Target, a bacterial four-helix bundle protein: MSGKRFEEMEVWQMAQDIAFSVYSDFKEVRDYGFCDQIKRAAVSVSNNVAEGAERQTPADFARFLDIAKGSCGEVRSMYYLAVKLGFVEPSIAELRCAHCESISKQLAGFAKYLRK

Starting design, a 67-residue minibinder: MTLEETIEKLEDELDELIAIRQANQFLLRAYPDDEEASEEKRKEIAELEVDIAEYEAALKILRALAQ

Backbone model:
Amino acid sequence: MSGKRFEEMEVWQMAQDIAFSVYSDFKEVRDYGFCDQIKRAAVSVSNNVAEGAERQTPADFARFLDIAKGSCGEVRSMYYLAVKLGFVEPSIAELRCAHCESISKQLAGFAKYLRK
Amino acid sequence: MTLEETIEKLEDELDELIAIRQANQFLLRAYPDDEEASEEKRKEIAELEVDIAEYEAALKILRALAQ
């Protein structure tokens, strides 16, 4: 039986949810460069969690959690810009940024604990 | 400290507890140690689950007061 099941990790599930929200929020936005970049950043959050969970050591996993946290910050940063550009409603961006902050804090706490 | 600041602080603390529970769950499954170490992780998870439930209950009350 596998000892690694990233699908069961809450932070992975939350990262999948934020990626889904990004695809939904930008579905009608025609700035394809912007949309491609934020979608890639969002998908990278959950993908780095999943990849780290498949690594052989907790230290390697912690490194991938740090990378996922960086991608999560990129998503949050791009939501601030999306509001300025008129791509997304401010109230929607506020909700998404709050979700990113929660994900980021969970990623940081997870990585910190793996390194103790 | 305002009610909203208190809610945010508890939310941050809840995120930390959830992160620690997830780490212990992962380590228990992915890197099996001797049975004594595994039992300690299970005990730690059980304690975290109690703490998490208490934070969730407190936040439910505080959020209702903030409305």

The site lay along the target helix spanning E101 to L114, together with residues from G3 to V11 and from A53 to F61. The binder met it mainly through its first helix. All structures were predicted, and each effect on binding was assessed from those models rather than measured.

Candidate 1 made the change E16P in the binder's first helix, where the glutamate only grazed target G109. Computed binding fell sharply, and the starting design remained the running best. No reliable model of the complex emerged. Since the old side chain contributed little contact, the likely cause was proline disrupting the helix that carried the interface.

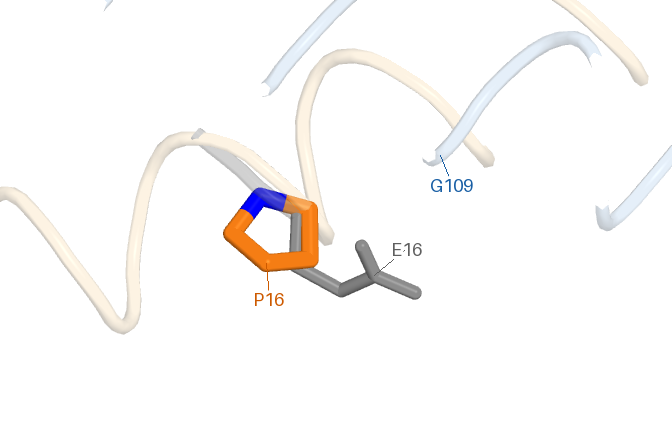
E16P near target G109, with the old side chain in gray, the new one in orange and the target in blue. Throughout, dashed lines are the polar contacts of just the one model drawn; a bond that most other predictions lack is treated as absent in the text.

Candidate 2, A23L, enlarged a first-helix alanine that rested against target F110 and Y113. It was predicted to bind far worse and was dropped. The binder could not be placed with confidence, perhaps because leucine needed more room than the aromatic rings allowed.

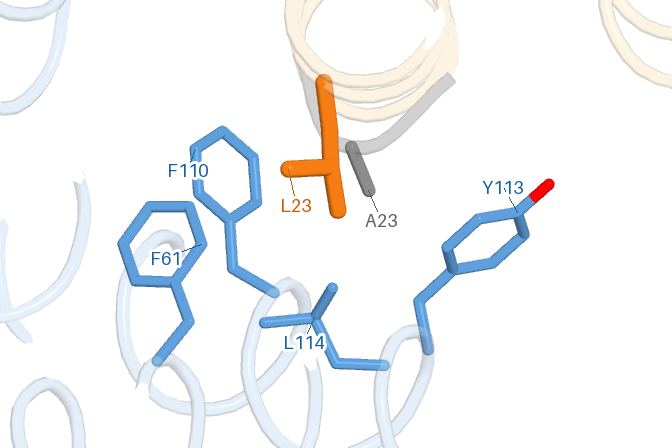
A23L among target F61, F110, Y113 and L114.

Candidate 3, E8K, reversed the charge of a first-helix glutamate that had no consistent contact with the target. Computed binding went up, making this the running best. The lysine formed a salt bridge with target E101, which apparently outweighed its proximity to the positive charge of target K105.

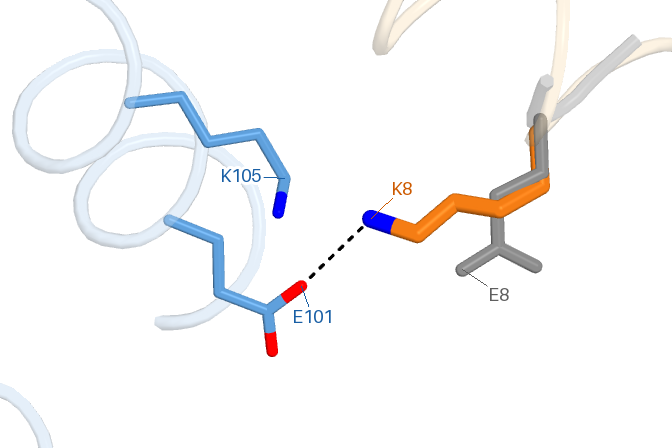
The binder's E8K with target E101 and K105.

Candidate 4 added Q22W to that design. The glutamine, in the first helix, had hydrogen-bonded to target Q106 and the backbone of target E10 and V11, while packing against E10, V11 and F110. The variant was predicted to bind much worse and was not kept. Its position on the target was uncertain; the bulky indole probably could neither fit nor reproduce the amide's hydrogen bonds.

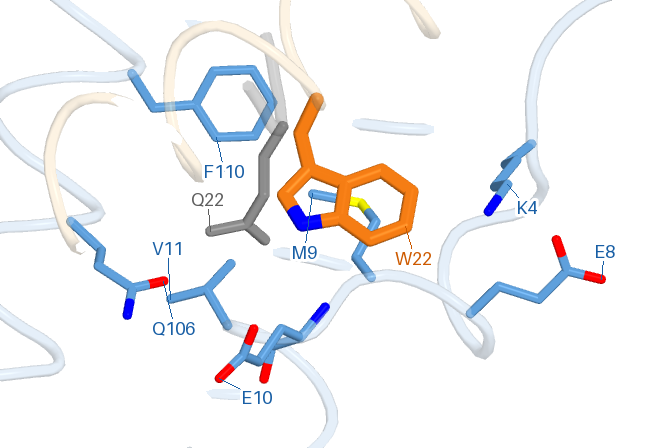
Q22W with target residues including E10, V11, Q106 and F110.

In candidate 5, A23F put an aromatic ring in place of the alanine lying against target F110 and Y113. Computed binding went down steeply, so alanine stayed. There was no dependable complex to inspect. Taken with leucine, this suggested a space too tight for large side chains, however well their hydrophobicity matched the surroundings.

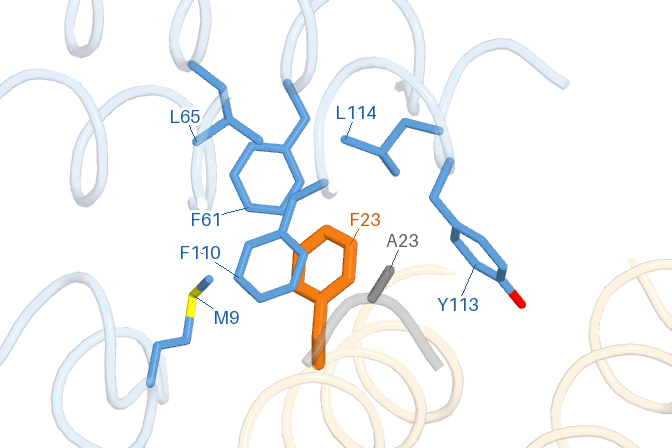
A23F with target M9, F61, L65, F110, Y113 and L114.

Candidate 6 carried A19W, one helical turn earlier, where alanine touched target Q106, G109 and F110. It was predicted to bind far worse than the running best and was set aside. Modelling gave no trustworthy arrangement. A glycine such as target G109 lets another helix approach closely, and tryptophan probably blocked that approach.

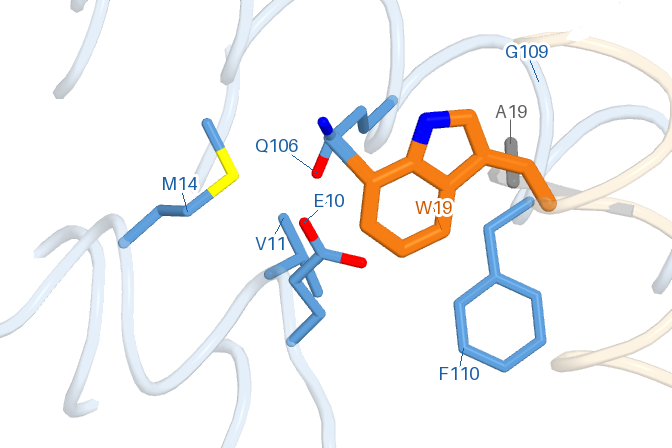
A19W with target residues including Q106, G109 and F110.

Candidate 7, Q22L, exchanged the amide that bonded to target E10, V11 and Q106 for a hydrophobic group of similar size. Computed binding dropped a long way, and glutamine was retained. Leucine packed against target M9, V11 and F110 but made none of those hydrogen bonds. Other contacts shifted too: binder N24 lost target Y113, while binder E16 gained a hydrogen bond to it. Packing alone seemed a poor substitute for the polar contacts.

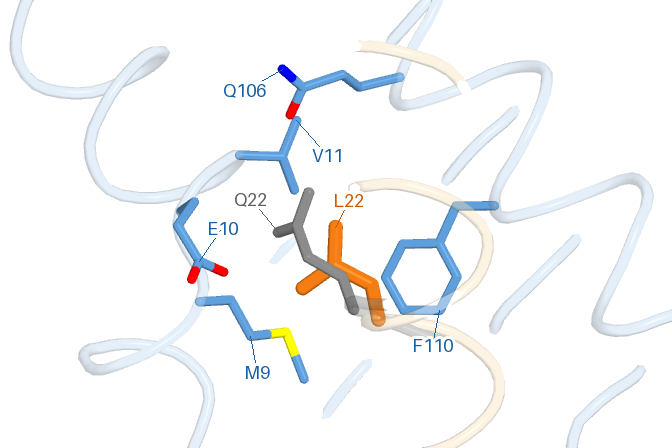
Q22L beside target M9, E10, V11, Q106 and F110.

Candidate 8, Q22E, kept the shape of the same glutamine but presented an acid to target Q106 and the backbone of E10 and V11. It was predicted to bind much worse and was discarded. The glutamate still bonded to the E10 backbone and gained a salt bridge with target K4, but lost the bonds to V11 and Q106. Binder R29 also lost its salt bridge with target E8. The site likely needed an amide, which donates as well as accepts hydrogen bonds and carries no charge to bury.

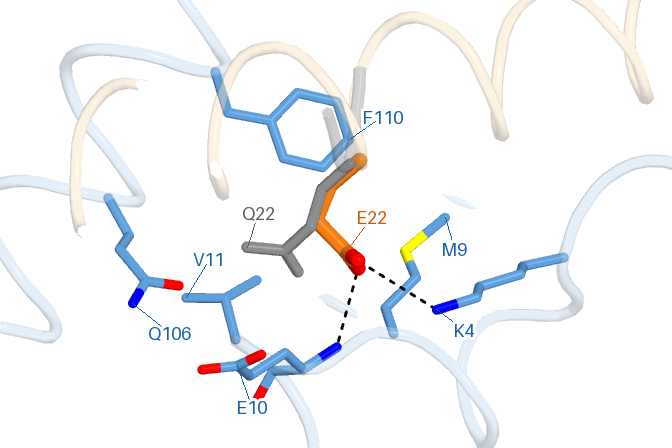
Q22E beside target K4, M9, E10, V11, Q106 and F110.

With A19G, candidate 9 removed the methyl group that touched target Q106, G109 and F110. Computed binding rose substantially, and E8K/A19G became the running best. Glycine itself only brushed those residues, but binder E16 gained a salt bridge with target K112, binder I20 reached target G109, and binder F26 reached target K4. Binder Y31 gave up contacts with target Q56 and T57. Losing the methyl may have let the helices settle closer, enough to offset glycine's usual cost to helix stability.

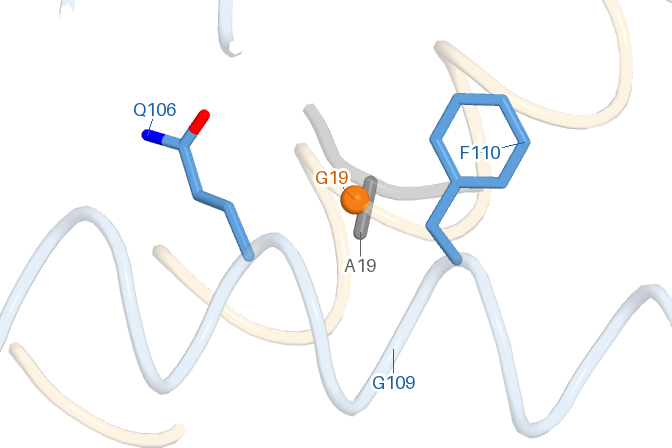
A19G opposite target Q106, G109 and F110.

Candidate 10, D15L, replaced a first-helix aspartate that hydrogen-bonded to target S102 and Q106 and lay against both and K105. Computed binding was essentially unchanged, so the running best stood. Leucine packed against the same residues without the hydrogen bonds. Added hydrophobic contact may have made up for their loss.

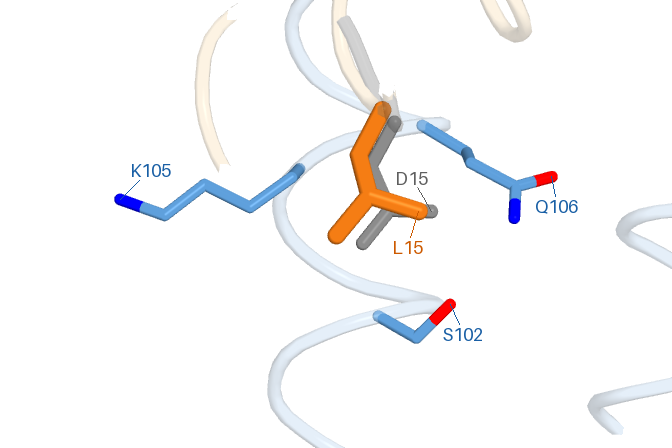
D15L with target S102, K105 and Q106.

Candidate 11, A30G, trimmed an alanine at the end of the first helix that touched target K4. It was predicted to bind worse and was not carried forward. Glycine had no stable contact, although binder K41 gained a hydrogen bond to target Y113. The change probably removed useful packing and loosened the end of the helix.

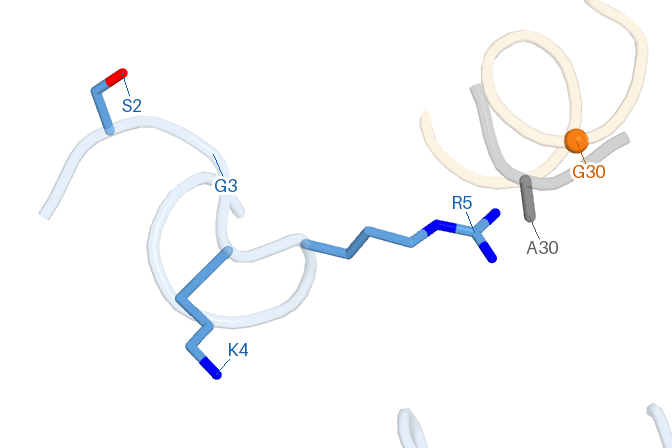
A30G near target S2, G3, K4 and R5.

Candidate 12 introduced K41H in the binder's second helix, where lysine made only glancing contact with target Y113. Computed binding went up, and the running best became E8K/A19G/K41H. Histidine touched Y113 just as lightly, so the contacts did not explain the gain.

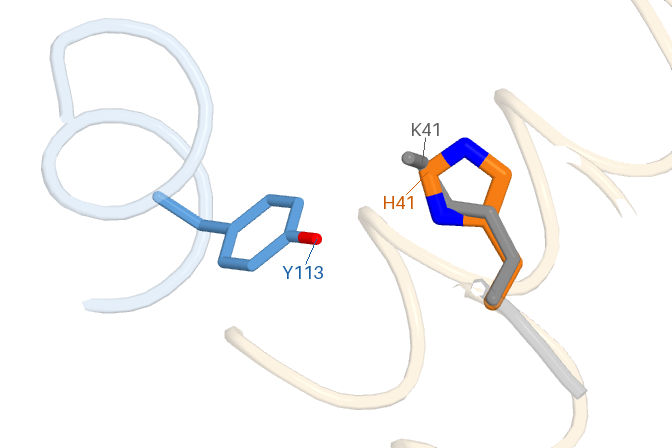
K41H near target Y113.

Candidate 13, E44D, shortened a second-helix glutamate that by then only skimmed target Y113. It was predicted to bind about as well as the running best and was not adopted. Aspartate made a hydrogen bond to Y113. At the edge of the interface, where water competes for such bonds, it may have been worth little.

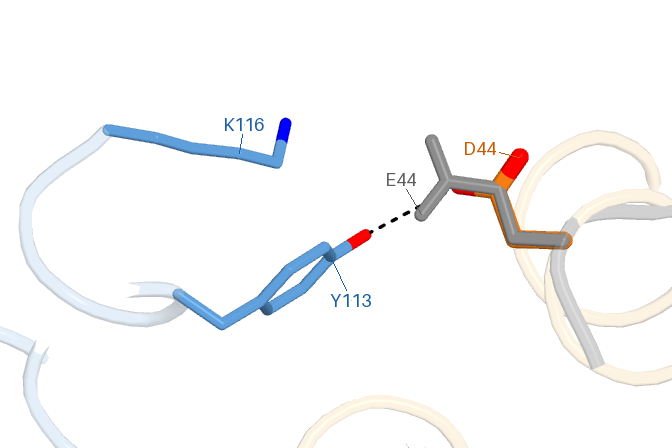
E44D with target Y113 and K116.

In candidate 14, Q22V placed a short, branched side chain where glutamine bonded to target Q106 and the backbone of E10 and V11. Computed binding went down, and glutamine stayed. Valine touched target M9 and F110 without hydrogen bonding, and binder F26 lost its contact with target F110. As with the other replacements here, the missing amide was the likely cause.

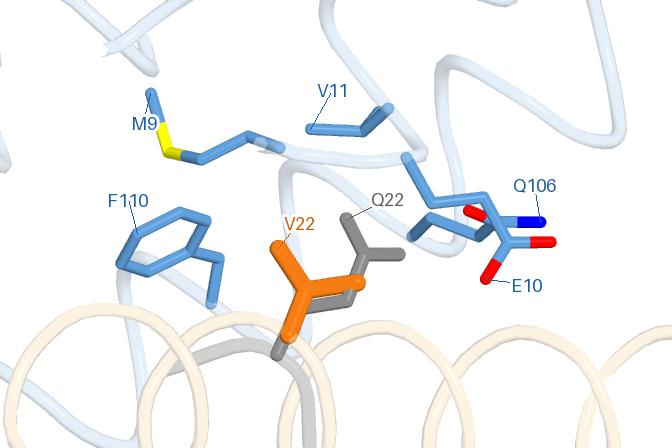
Q22V beside target M9, E10, V11, Q106 and F110.

Candidate 15, G19N, added a polar side chain to the glycine that lightly touched target Q106, G109 and F110. It was predicted to bind far worse and was rejected. No convincing placement was found. With glycine ahead of alanine, and both asparagine and tryptophan faring badly, size appeared to govern this position.

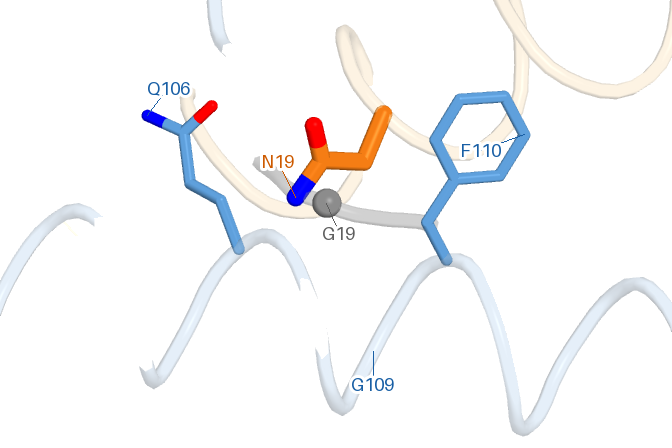
G19N opposite target Q106, G109 and F110.

Candidate 16 made the change Y31H in the loop after the first helix, where tyrosine lay against target K4 and hydrogen-bonded to it. Computed binding held about level, and the running best was kept. Histidine made no lasting contact with the target, suggesting that the tyrosine's contacts had added little.

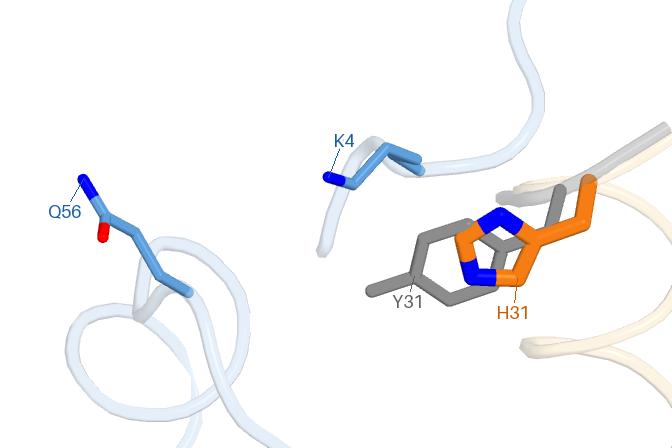
Y31H near target K4 and Q56.

The best design overall was E8K/A19G/K41H, predicted to bind far better than the starting design, with a confidently modelled interface.

Its sequence: MTLEETIKKLEDELDELIGIRQANQFLLRAYPDDEEASEEHRKEIAELEVDIAEYEAALKILRALAQ

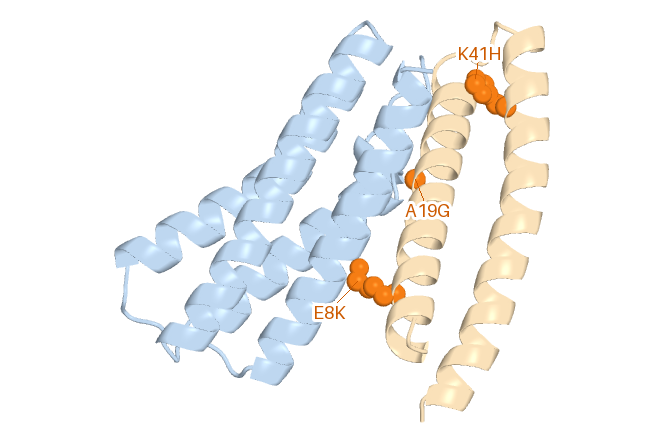
The whole final complex, with the target in pale blue, the binder in pale orange and the changes E8K/A19G/K41H as orange spheres.

The predictions favored a binder whose first helix lay close against target Q106, G109, F110 and Y113. Binder position 19 did best as glycine, and position 23 as alanine rather than a large hydrophobic residue. Position 22 called for glutamine, whose amide bonded to target Q106 and the backbone of E10 and V11. Around this center, binder I20, N24, F26 and L27 covered a largely hydrophobic target surface including M9, F61, F110, Y113 and L114, although those binder positions were never varied.

Farther out, the predictions favored lysine at binder position 8, facing target E101, alanine over glycine at 30, and histidine at 41 for no evident reason. Binder positions 15, 31 and 44 each tolerated the replacement tried. The changes to avoid, by computed binding, were added bulk at 19 or 23, loss of the amide at 22, and proline within the binding helix.